Interviewer: Which surface of Vibrio vulnificus cell division protein ZapC does this nanobody cover?

The target sequence is: MLKPSDKWSWYFDKPSGRLMLDLGDRYLFQTNLSDKLLVDCAFSYNDFTVDDASAFQTFKECLSSLDLSEYRRDELTLYCVAAKRFHKPVQPKSWFFHSTGSDYQPSEGELVQLQNGLNQGLFIVLEAGDNASLVSCVELEGFMLSGSKSLSYGEAIKVMHDRMSTAARMNTLMPMALVG

The starting nanobody is: EVQLLESGGGEVQPGGSLRLSCAASGFTVSDHDMSWYRQAPGKQREWVSHIDTDGNTLYAESVKGRFTISRDNAKNTLYLQMSSLRAEDTAVYYCARYAYYGKFVEQVWGQGTLVTVKP

Backbone model:
């Protein structure tokens, strides 16, 4: 089971052009953040902080209700922590999504639904702003933005809140572990 | 089991040349991305050079034009040809092998070989 450690650290990997997480003991995790997506401090060495560990726990718990393998859940959890800390500020790209007609304020770690004329999908909120949030795609198959653009699993996008709706957990009958 | 053994280090005059070798066992060098790193006393380990499975190479700016990474698949060995050596190249040099399991990566290191460029 993957657990945060005080030996974990972030660094920018020049060969791959990606932010990496050094897990210690010869293991690394390859994030989905390339140089164009990163804040300036990501290019220096960074400790995996108490705040990073807290975010890890929060995102992993929020993702526990999804039908994901342990590998996919850990992968997405780490993508979320990386993006929350190191994703550069971006403008919302709300034109890819249909308005819901009203606004609400999501919170970090919340699952929200986004939709357009092509598909609908679930996203996890990484950073909630006043009117827009950075969210990450939790769909293994991705999410089509247009006929020529799509988001991959774990890829982040900033979207105005008037495109989001609360995601009802369709299979939210009490988990058997909690009942038993 | 997977092992890497560096050799070829030693003392050299400024402007001189050395070739480092990294003999591999337990895996085929051409099936993996491989790198050279170095660590000078009191400093963090820094990346030097990389070769991917397709043979594409990358170099740190500080060594570009002076160092060449290559491999010999028949000998299952990774090389670093170093020329125009400078005092700041003094370090223990390590080779590293990458094994990818999706987005998780295992990195295996050798014991290192010391290169000393005399002042």
């Amino acid at each position: 089971m993957l657990k945060p450690s005080d030996k974990w650290s972030w660094y920018f990997d020049k060969p791959s052009g990606r932010l990496m997480l050094d897990l210690g003991d010869r293991y690394l995790f390859q994030t989905n953040l390339s140089d164009k997506l990163l804040v300036d401090c990501a290019f220096s060495y960074n400790d995996f902080t108490v705040d990073d560990a807290s975010a890890f726990q929060t995102f992993k718990e929020c993702l526990s209700s999804l039908d994901l393998s342990e590998y996919r859940r850990d992968e997405l959890t780490l993508y979320c922590v990386a993006a929350k800390r190191f994703h550069k500020p971006v403008q919302p790209k709300s034109w890819f999504f249909h308005s819901t007609g009203s606004d609400y304020q999501p919170s970090e770690g919340e699952l929200v639904q986004l939709q357009n004329g092509l598909n609908q999908g679930l996203f996890i909120v990484l950073e909630a702003g006043d009117n827009a949030s950075l969210v990450s795609c939790v769909e293994l198959e991705g999410f089509m933005l247009s006929g020529s653009k799509s988001l991959s699993y774990g890829e982040a996008i900033k979207v105005m809140h008037d495109r989001m709706s609360t995601a009802a957990r369709m299979n939210t009958l009490m988990p058997m572990a909690l009942v038993g | 089991e997977v092992q890497l053994l560096e050799s070829g280090g030693g003392e050299v005059q400024p402007g001189g040349s050395l070739r480092l070798s990294c003999a591999a066992s337990g895996f085929t060098v051409s099936d993996h991305d491989m790198s050279w790193y170095r660590q000078a006393p009191g400093k963090q380990r820094e990346w030097v050079s990389h070769i991917d499975t397709d043979g594409n190479t990358l170099y740190a700016e500080s060594v570009k034009g002076r160092f060449t990474i290559s491999r010999d698949n028949a000998k299952n060995t990774l090389y670093l040809q170093m020329s125009s050596l400078r005092a700041e190249d003094t370090a223990v040099y390590y080779c590293a092998r990458y094994a990818y399991y999706g987005k998780f990566v295992e990195q295996v290191w050798g014991q290192g070989t010391l290169v000393t460029v005399k002042p």

Designer: It covers a set of strands and the helices and loops beside them. Every structure and binding outcome here is computed, not measured. With each chain numbered sequentially, binder CDR3 residues 103, 105 and 107 form backbone hydrogen bonds with target Gln30, Leu28 and Arg26, like an added strand. Binder Phe104 sits among target Leu2, Leu23, Phe29, Tyr71 and Leu78, while binder Trp47, His50 and Leu58 rest against target Pro15.

Interviewer: In which direction does p.Leu58Tyr + p.Lys103Phe + p.Val108Trp push binding?

Designer: Sharply downward, in the prediction, so the start remains the working design. Originally, binder Leu58 touches target Pro15, Lys103 lies against target Phe29 and Glu75, and Val108 grazes target Arg26. With these larger aromatics the candidate cannot be placed reliably, and no single mutation can be blamed.

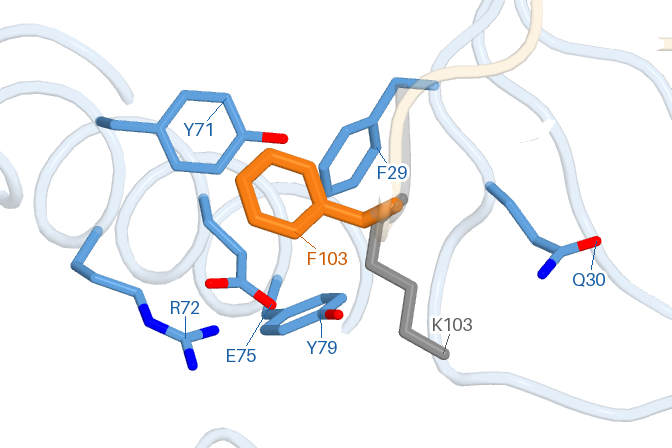
The p.Lys103Phe site, with the old side chain gray, the new one orange, and target residues including Phe29, Tyr71 and Glu75 blue. Throughout, dashed lines are the polar contacts of just the one model drawn; some don't hold up in repeat predictions, and the text doesn't count them.

Interviewer: For p.Tyr100His + p.Lys103Thr + p.Val105Ile, what is the direction of any change?

Designer: Upward: predicted binding improves, and this becomes the working design. Binder Thr103 keeps lysine's backbone bonds and adds hydrogen bonds to target Tyr71 and Glu75. Ile105 still lies on target Leu28, and His100, like the tyrosine, only brushes target Gln30. Threonine's short, hydroxyl-bearing side chain plausibly helps, though its contribution is not isolated.

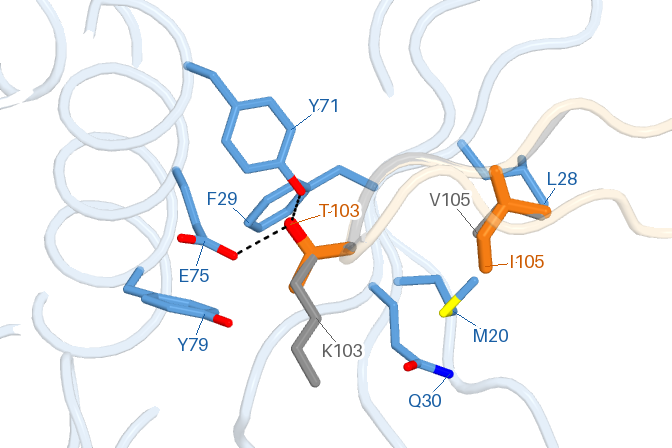
Mutations p.Lys103Thr + p.Val105Ile beside target Leu28, Phe29, Tyr71 and Glu75.

Interviewer: True or false: relative to the working design, p.Ile105His would favor binding.

Designer: False; it is predicted to disfavor binding heavily, so isoleucine stays. Isoleucine pairs with and leans on target Leu28, whereas the histidine candidate has no dependable bound arrangement. A polar ring may suit that greasy neighbor poorly.

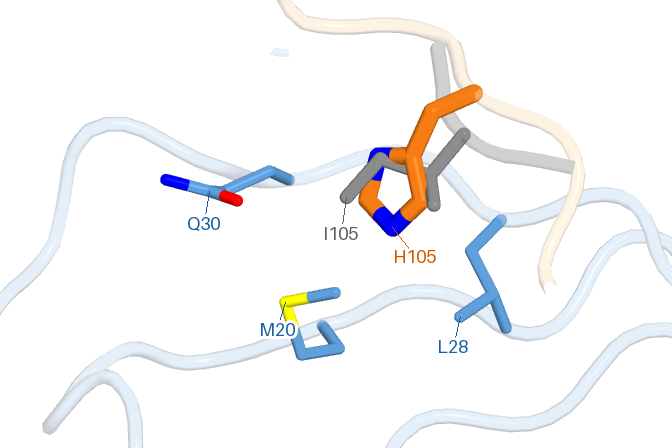
Mutation p.Ile105His beside target Met20, Leu28 and Gln30.

Interviewer: Which way does p.Ile105Trp push binding?

Designer: Slightly upward, as modelled, and it is carried forward. Binder Trp105 retains the backbone bond to target Leu28 and spreads its contact to target Met20 and Gln30. The broader ring probably covers more of the strands' surface.

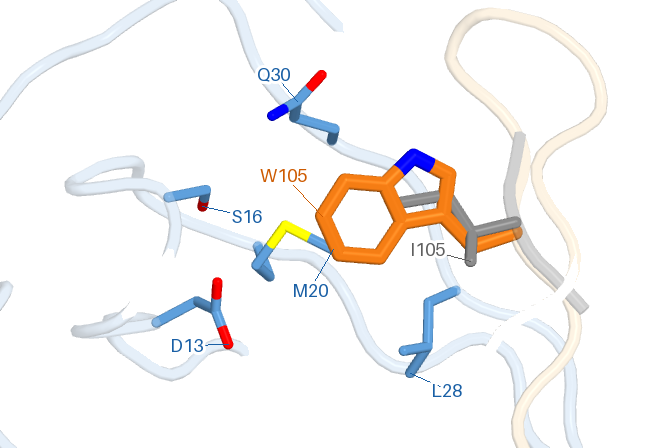
Mutation p.Ile105Trp with target Met20, Leu28 and Gln30.

Interviewer: For the p.His32Tyr candidate, is there a change in either direction?

Designer: Essentially none is predicted, so the working design stands. Neither side chain at this CDR1 position makes lasting contact with ZapC. Binder Glu106 gains some packing against target Arg26, without evident benefit.

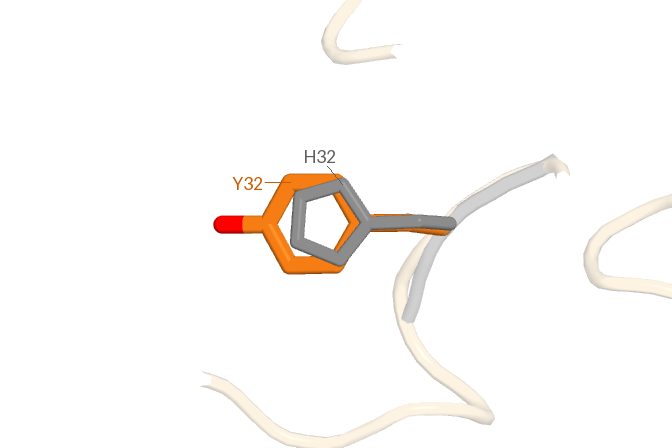
Mutation p.His32Tyr, with no target residue near enough to draw.

Interviewer: True or false: p.Tyr101Asp + p.Thr103Lys + p.Trp105Ile would favor binding.

Designer: False; predicted binding weakens, and the candidate is dropped. Binder Lys103 loses threonine's side-chain bonds to target Tyr71 and Glu75 and brings positive charge near target Arg18. Ile105 gives up tryptophan's packing, and the salt bridge from binder Glu106 to target Arg26 disappears. Asp101 preserves the backbone bond to target Tyr71. The cost may well be shared.

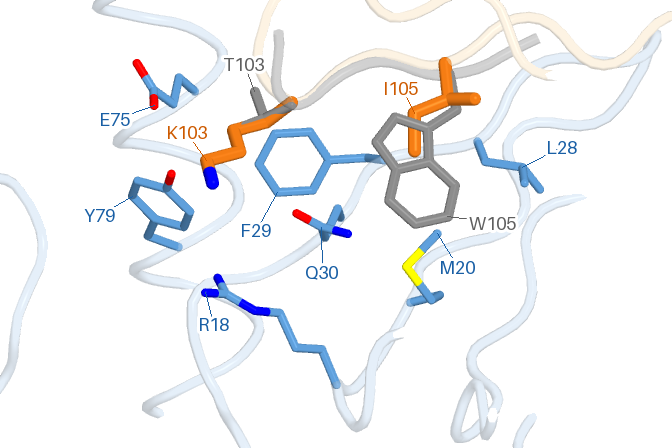
Mutations p.Thr103Lys + p.Trp105Ile near target Arg18, Leu28 and Glu75.

Interviewer: Where does p.Asp31Ser + p.Thr103Arg + p.Trp105Val push binding?

Designer: Probably downward, though the prediction is uncertain, and nothing is kept. Binder Arg103 trades threonine's side-chain bonds for others with target Gln30 and Tyr79, but may be repelled by nearby target Arg18. Val105 holds only the backbone bond to target Leu28. Binder position 31 has no stable contact either way.

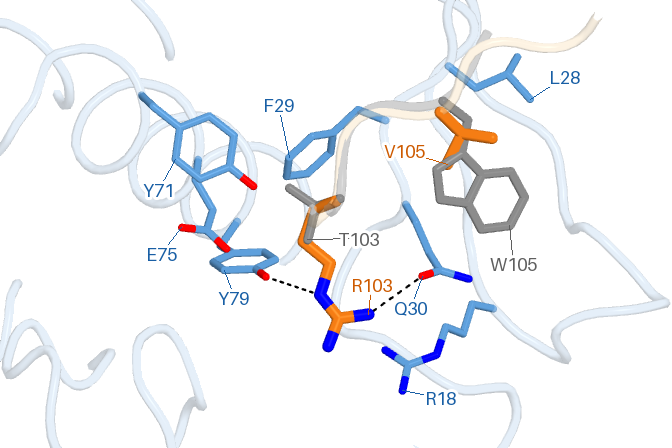
Mutations p.Thr103Arg + p.Trp105Val near target Arg18, Leu28, Gln30 and Tyr79.

Interviewer: For p.Tyr98Asn + p.Thr103Gln + p.Phe104Met, which way does binding move, if at all?

Designer: Downward: modelled binding deteriorates greatly, and the candidate is set aside. Binder Met104 reaches target Leu23, Phe29 and Tyr71 but misses Leu2 and Leu78, suggesting an underfilled pocket. Gln103's side chain bonds to target Gln30 instead of Tyr71 and Glu75, and Asn98 loses tyrosine's faint contact with target Asp13 and Leu28. Any of these could contribute.

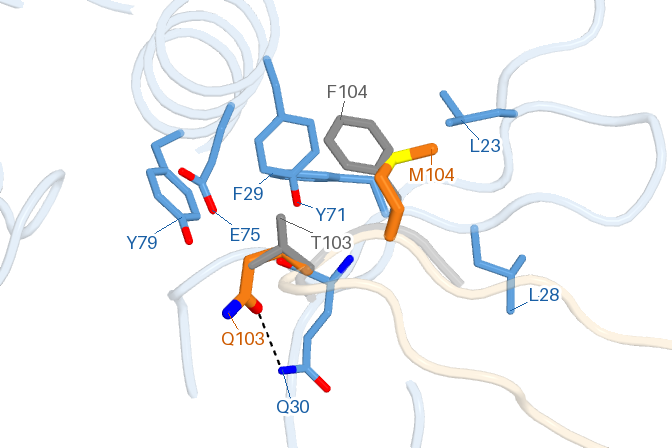
Mutations p.Thr103Gln + p.Phe104Met among target Leu23, Phe29, Gln30 and Tyr71.

Interviewer: True or false: p.Thr103Asn + p.Trp105Leu + p.Gln107Asp would favor binding.

Designer: False; much weaker binding is expected, so the working design holds. Binder Asn103 hydrogen-bonds to target Arg18, Gln30, Glu75 and Tyr79, yet Leu105 loses target Met20, and binder Glu106 loses its salt bridge to target Arg26. Binder Asp107 keeps its backbone pairing, but its charge may be unwelcome near target Asp22. Extra hydrogen bonds do not guarantee a gain.

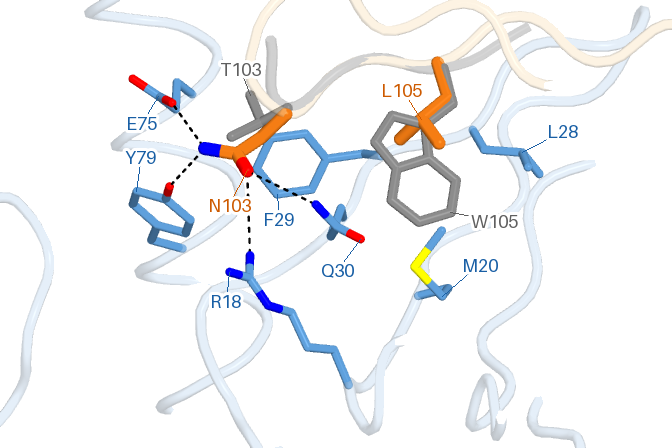
Mutations p.Thr103Asn + p.Trp105Leu with target Arg18, Leu28, Gln30 and Glu75.

Interviewer: In which direction does p.Thr103Val + p.Phe104Trp + p.Trp105Phe push binding?

Designer: Downward, by prediction, and none is retained. Binder Val103 has threonine's shape without its hydroxyl, and the bonds to target Tyr71 and Glu75 vanish. Trp104 keeps the pocket contacts and adds target Asp74, while Phe105 no longer reaches target Met20. Lost bonds or a crowded pocket could be responsible.

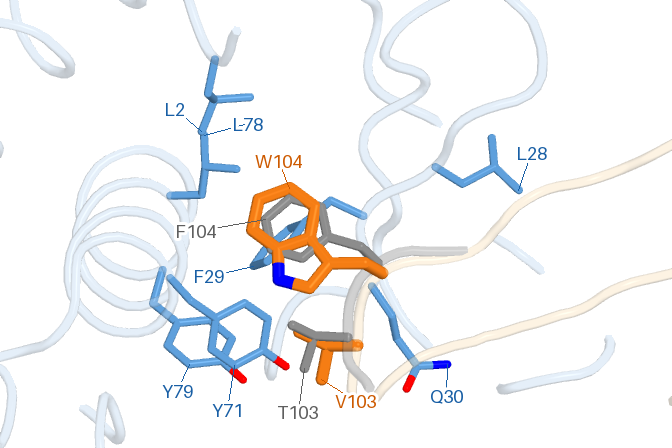
Mutations p.Thr103Val + p.Phe104Trp among target Leu2, Phe29, Tyr71 and Leu78.

Interviewer: For p.Gln107Phe, what is the direction of any change?

Designer: Downward: computed binding deteriorates steeply, so glutamine stays. Binder Phe107 keeps the backbone bond to target Arg26 and the contact with target Leu28, and binder Arg45 even gains a salt bridge to target Asp22. The contacts do not explain this drop.

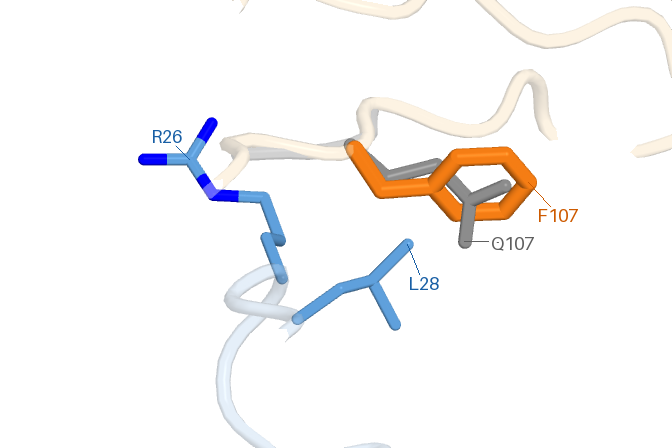
Mutation p.Gln107Phe beside target Arg26 and Leu28.

Interviewer: True or false: p.Tyr101Phe + p.Trp105Val + p.Glu106Gln would favor binding.

Designer: False; it is predicted to disfavor binding and is not adopted. Neutral binder Gln106 gains a hydrogen bond to target Tyr27 but forfeits the salt bridge with target Arg26. Val105 sheds tryptophan's packing, while Phe101 keeps the backbone bond to target Tyr71. Both losses are plausible causes.

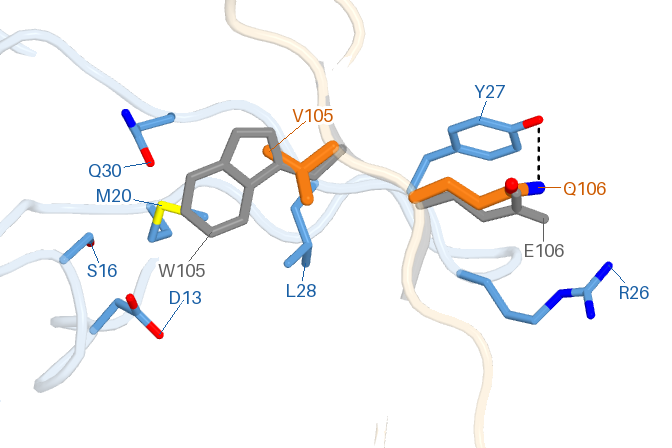
Mutations p.Trp105Val + p.Glu106Gln near target Met20, Arg26, Tyr27 and Leu28.

Interviewer: Which way does p.Tyr101Phe + p.Thr103Pro + p.Trp105Val push binding?

Designer: Nowhere; predicted binding stays about level, and the working design is unchanged. Binder Pro103 loses the hydrogen bonds to target Tyr71 and Glu75 but nestles against target Phe29, Glu75 and Tyr79. Val105 touches target Leu28, and Phe101 keeps its backbone bond. The previous candidate shares those last two mutations, so keeping binder Glu106 may matter, proline may compensate, or both.

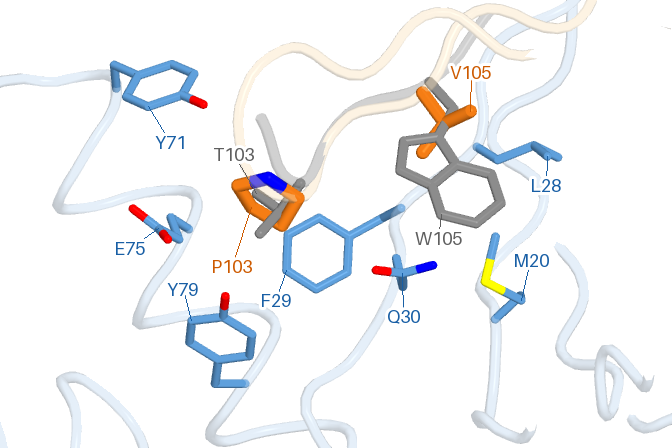
Mutations p.Thr103Pro + p.Trp105Val beside target Leu28, Phe29, Glu75 and Tyr79.

Interviewer: For p.His32Tyr + p.Trp105Ile + p.Gln107Arg, does binding move either way?

Designer: Upward: predicted binding improves, making this the working design. Binder Arg107 keeps glutamine's contacts with target Arg26 and Leu28 and adds a salt bridge to target Asp22. Ile105 covers target Leu28 but not Met20 or Gln30, and binder Tyr32 stays off the interface. Since p.His32Tyr alone is neutral and isoleucine slightly trails tryptophan, arginine is the likeliest source of the gain.

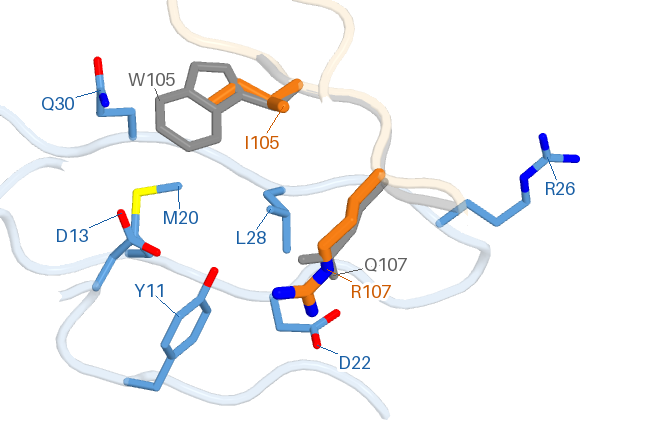
Mutations p.Trp105Ile + p.Gln107Arg with target Met20, Asp22, Arg26 and Leu28.

Interviewer: True or false: p.Phe104Ser would favor binding.

Designer: False; modelled binding falls drastically, so phenylalanine stays. Small, polar serine loses the ring's pocket contacts and only skims target Met1, Leu28 and Tyr71. Binder Thr103 also loses its backbone bond to target Tyr71, suggesting that the ring both fills the pocket and steadies its neighbor.

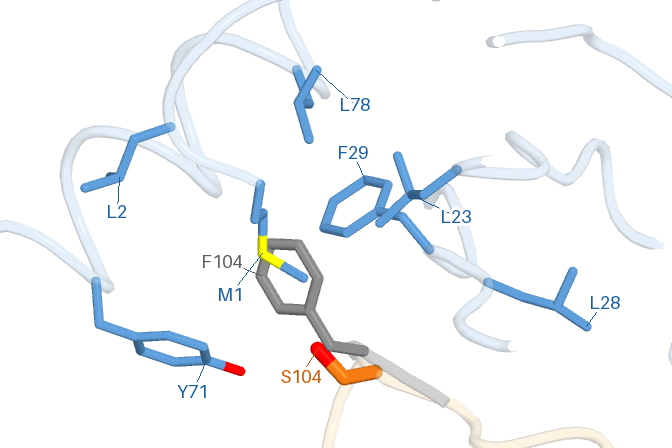
Mutation p.Phe104Ser among target Leu2, Leu23, Phe29, Tyr71 and Leu78.

Interviewer: Which design comes out best overall?

Designer: The one carrying p.His32Tyr + p.Tyr100His + p.Lys103Thr + p.Val105Ile + p.Gln107Arg. It has a confidently modelled interface and is predicted to bind far better than the start.

Its sequence is: EVQLLESGGGEVQPGGSLRLSCAASGFTVSDYDMSWYRQAPGKQREWVSHIDTDGNTLYAESVKGRFTISRDNAKNTLYLQMSSLRAEDTAVYYCARYAHYGTFIERVWGQGTLVTVKP

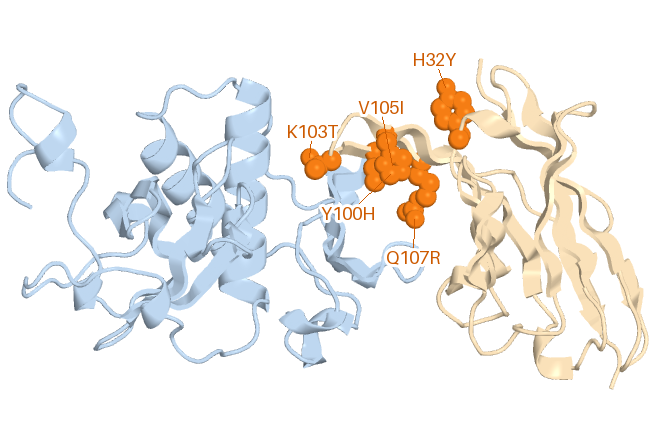
The whole final complex, with ZapC pale blue, the nanobody pale orange, and side chains that differ from the start as orange spheres.

Interviewer: So what does this target want from a binder?

Designer: The predictions favor a CDR3 whose backbone pairs with target Arg26, Leu28 and Gln30, anchored by binder Phe104 in the hydrophobic pocket. At binder position 103 they favor threonine, which bonds to target Tyr71 and Glu75, though proline appears tolerated. Position 105 suits isoleucine or tryptophan over target Leu28. Complementary charges complete the interface, with binder Glu106 facing target Arg26 and binder Arg107 facing target Asp22.

In the binder, the predictions argue most clearly against serine at 104, histidine at 105 and phenylalanine at 107. More tentatively, because the evidence comes from combined mutations, they discourage positive charge at 103, methionine or tryptophan at 104, neutralizing 106 and placing an acid at 107.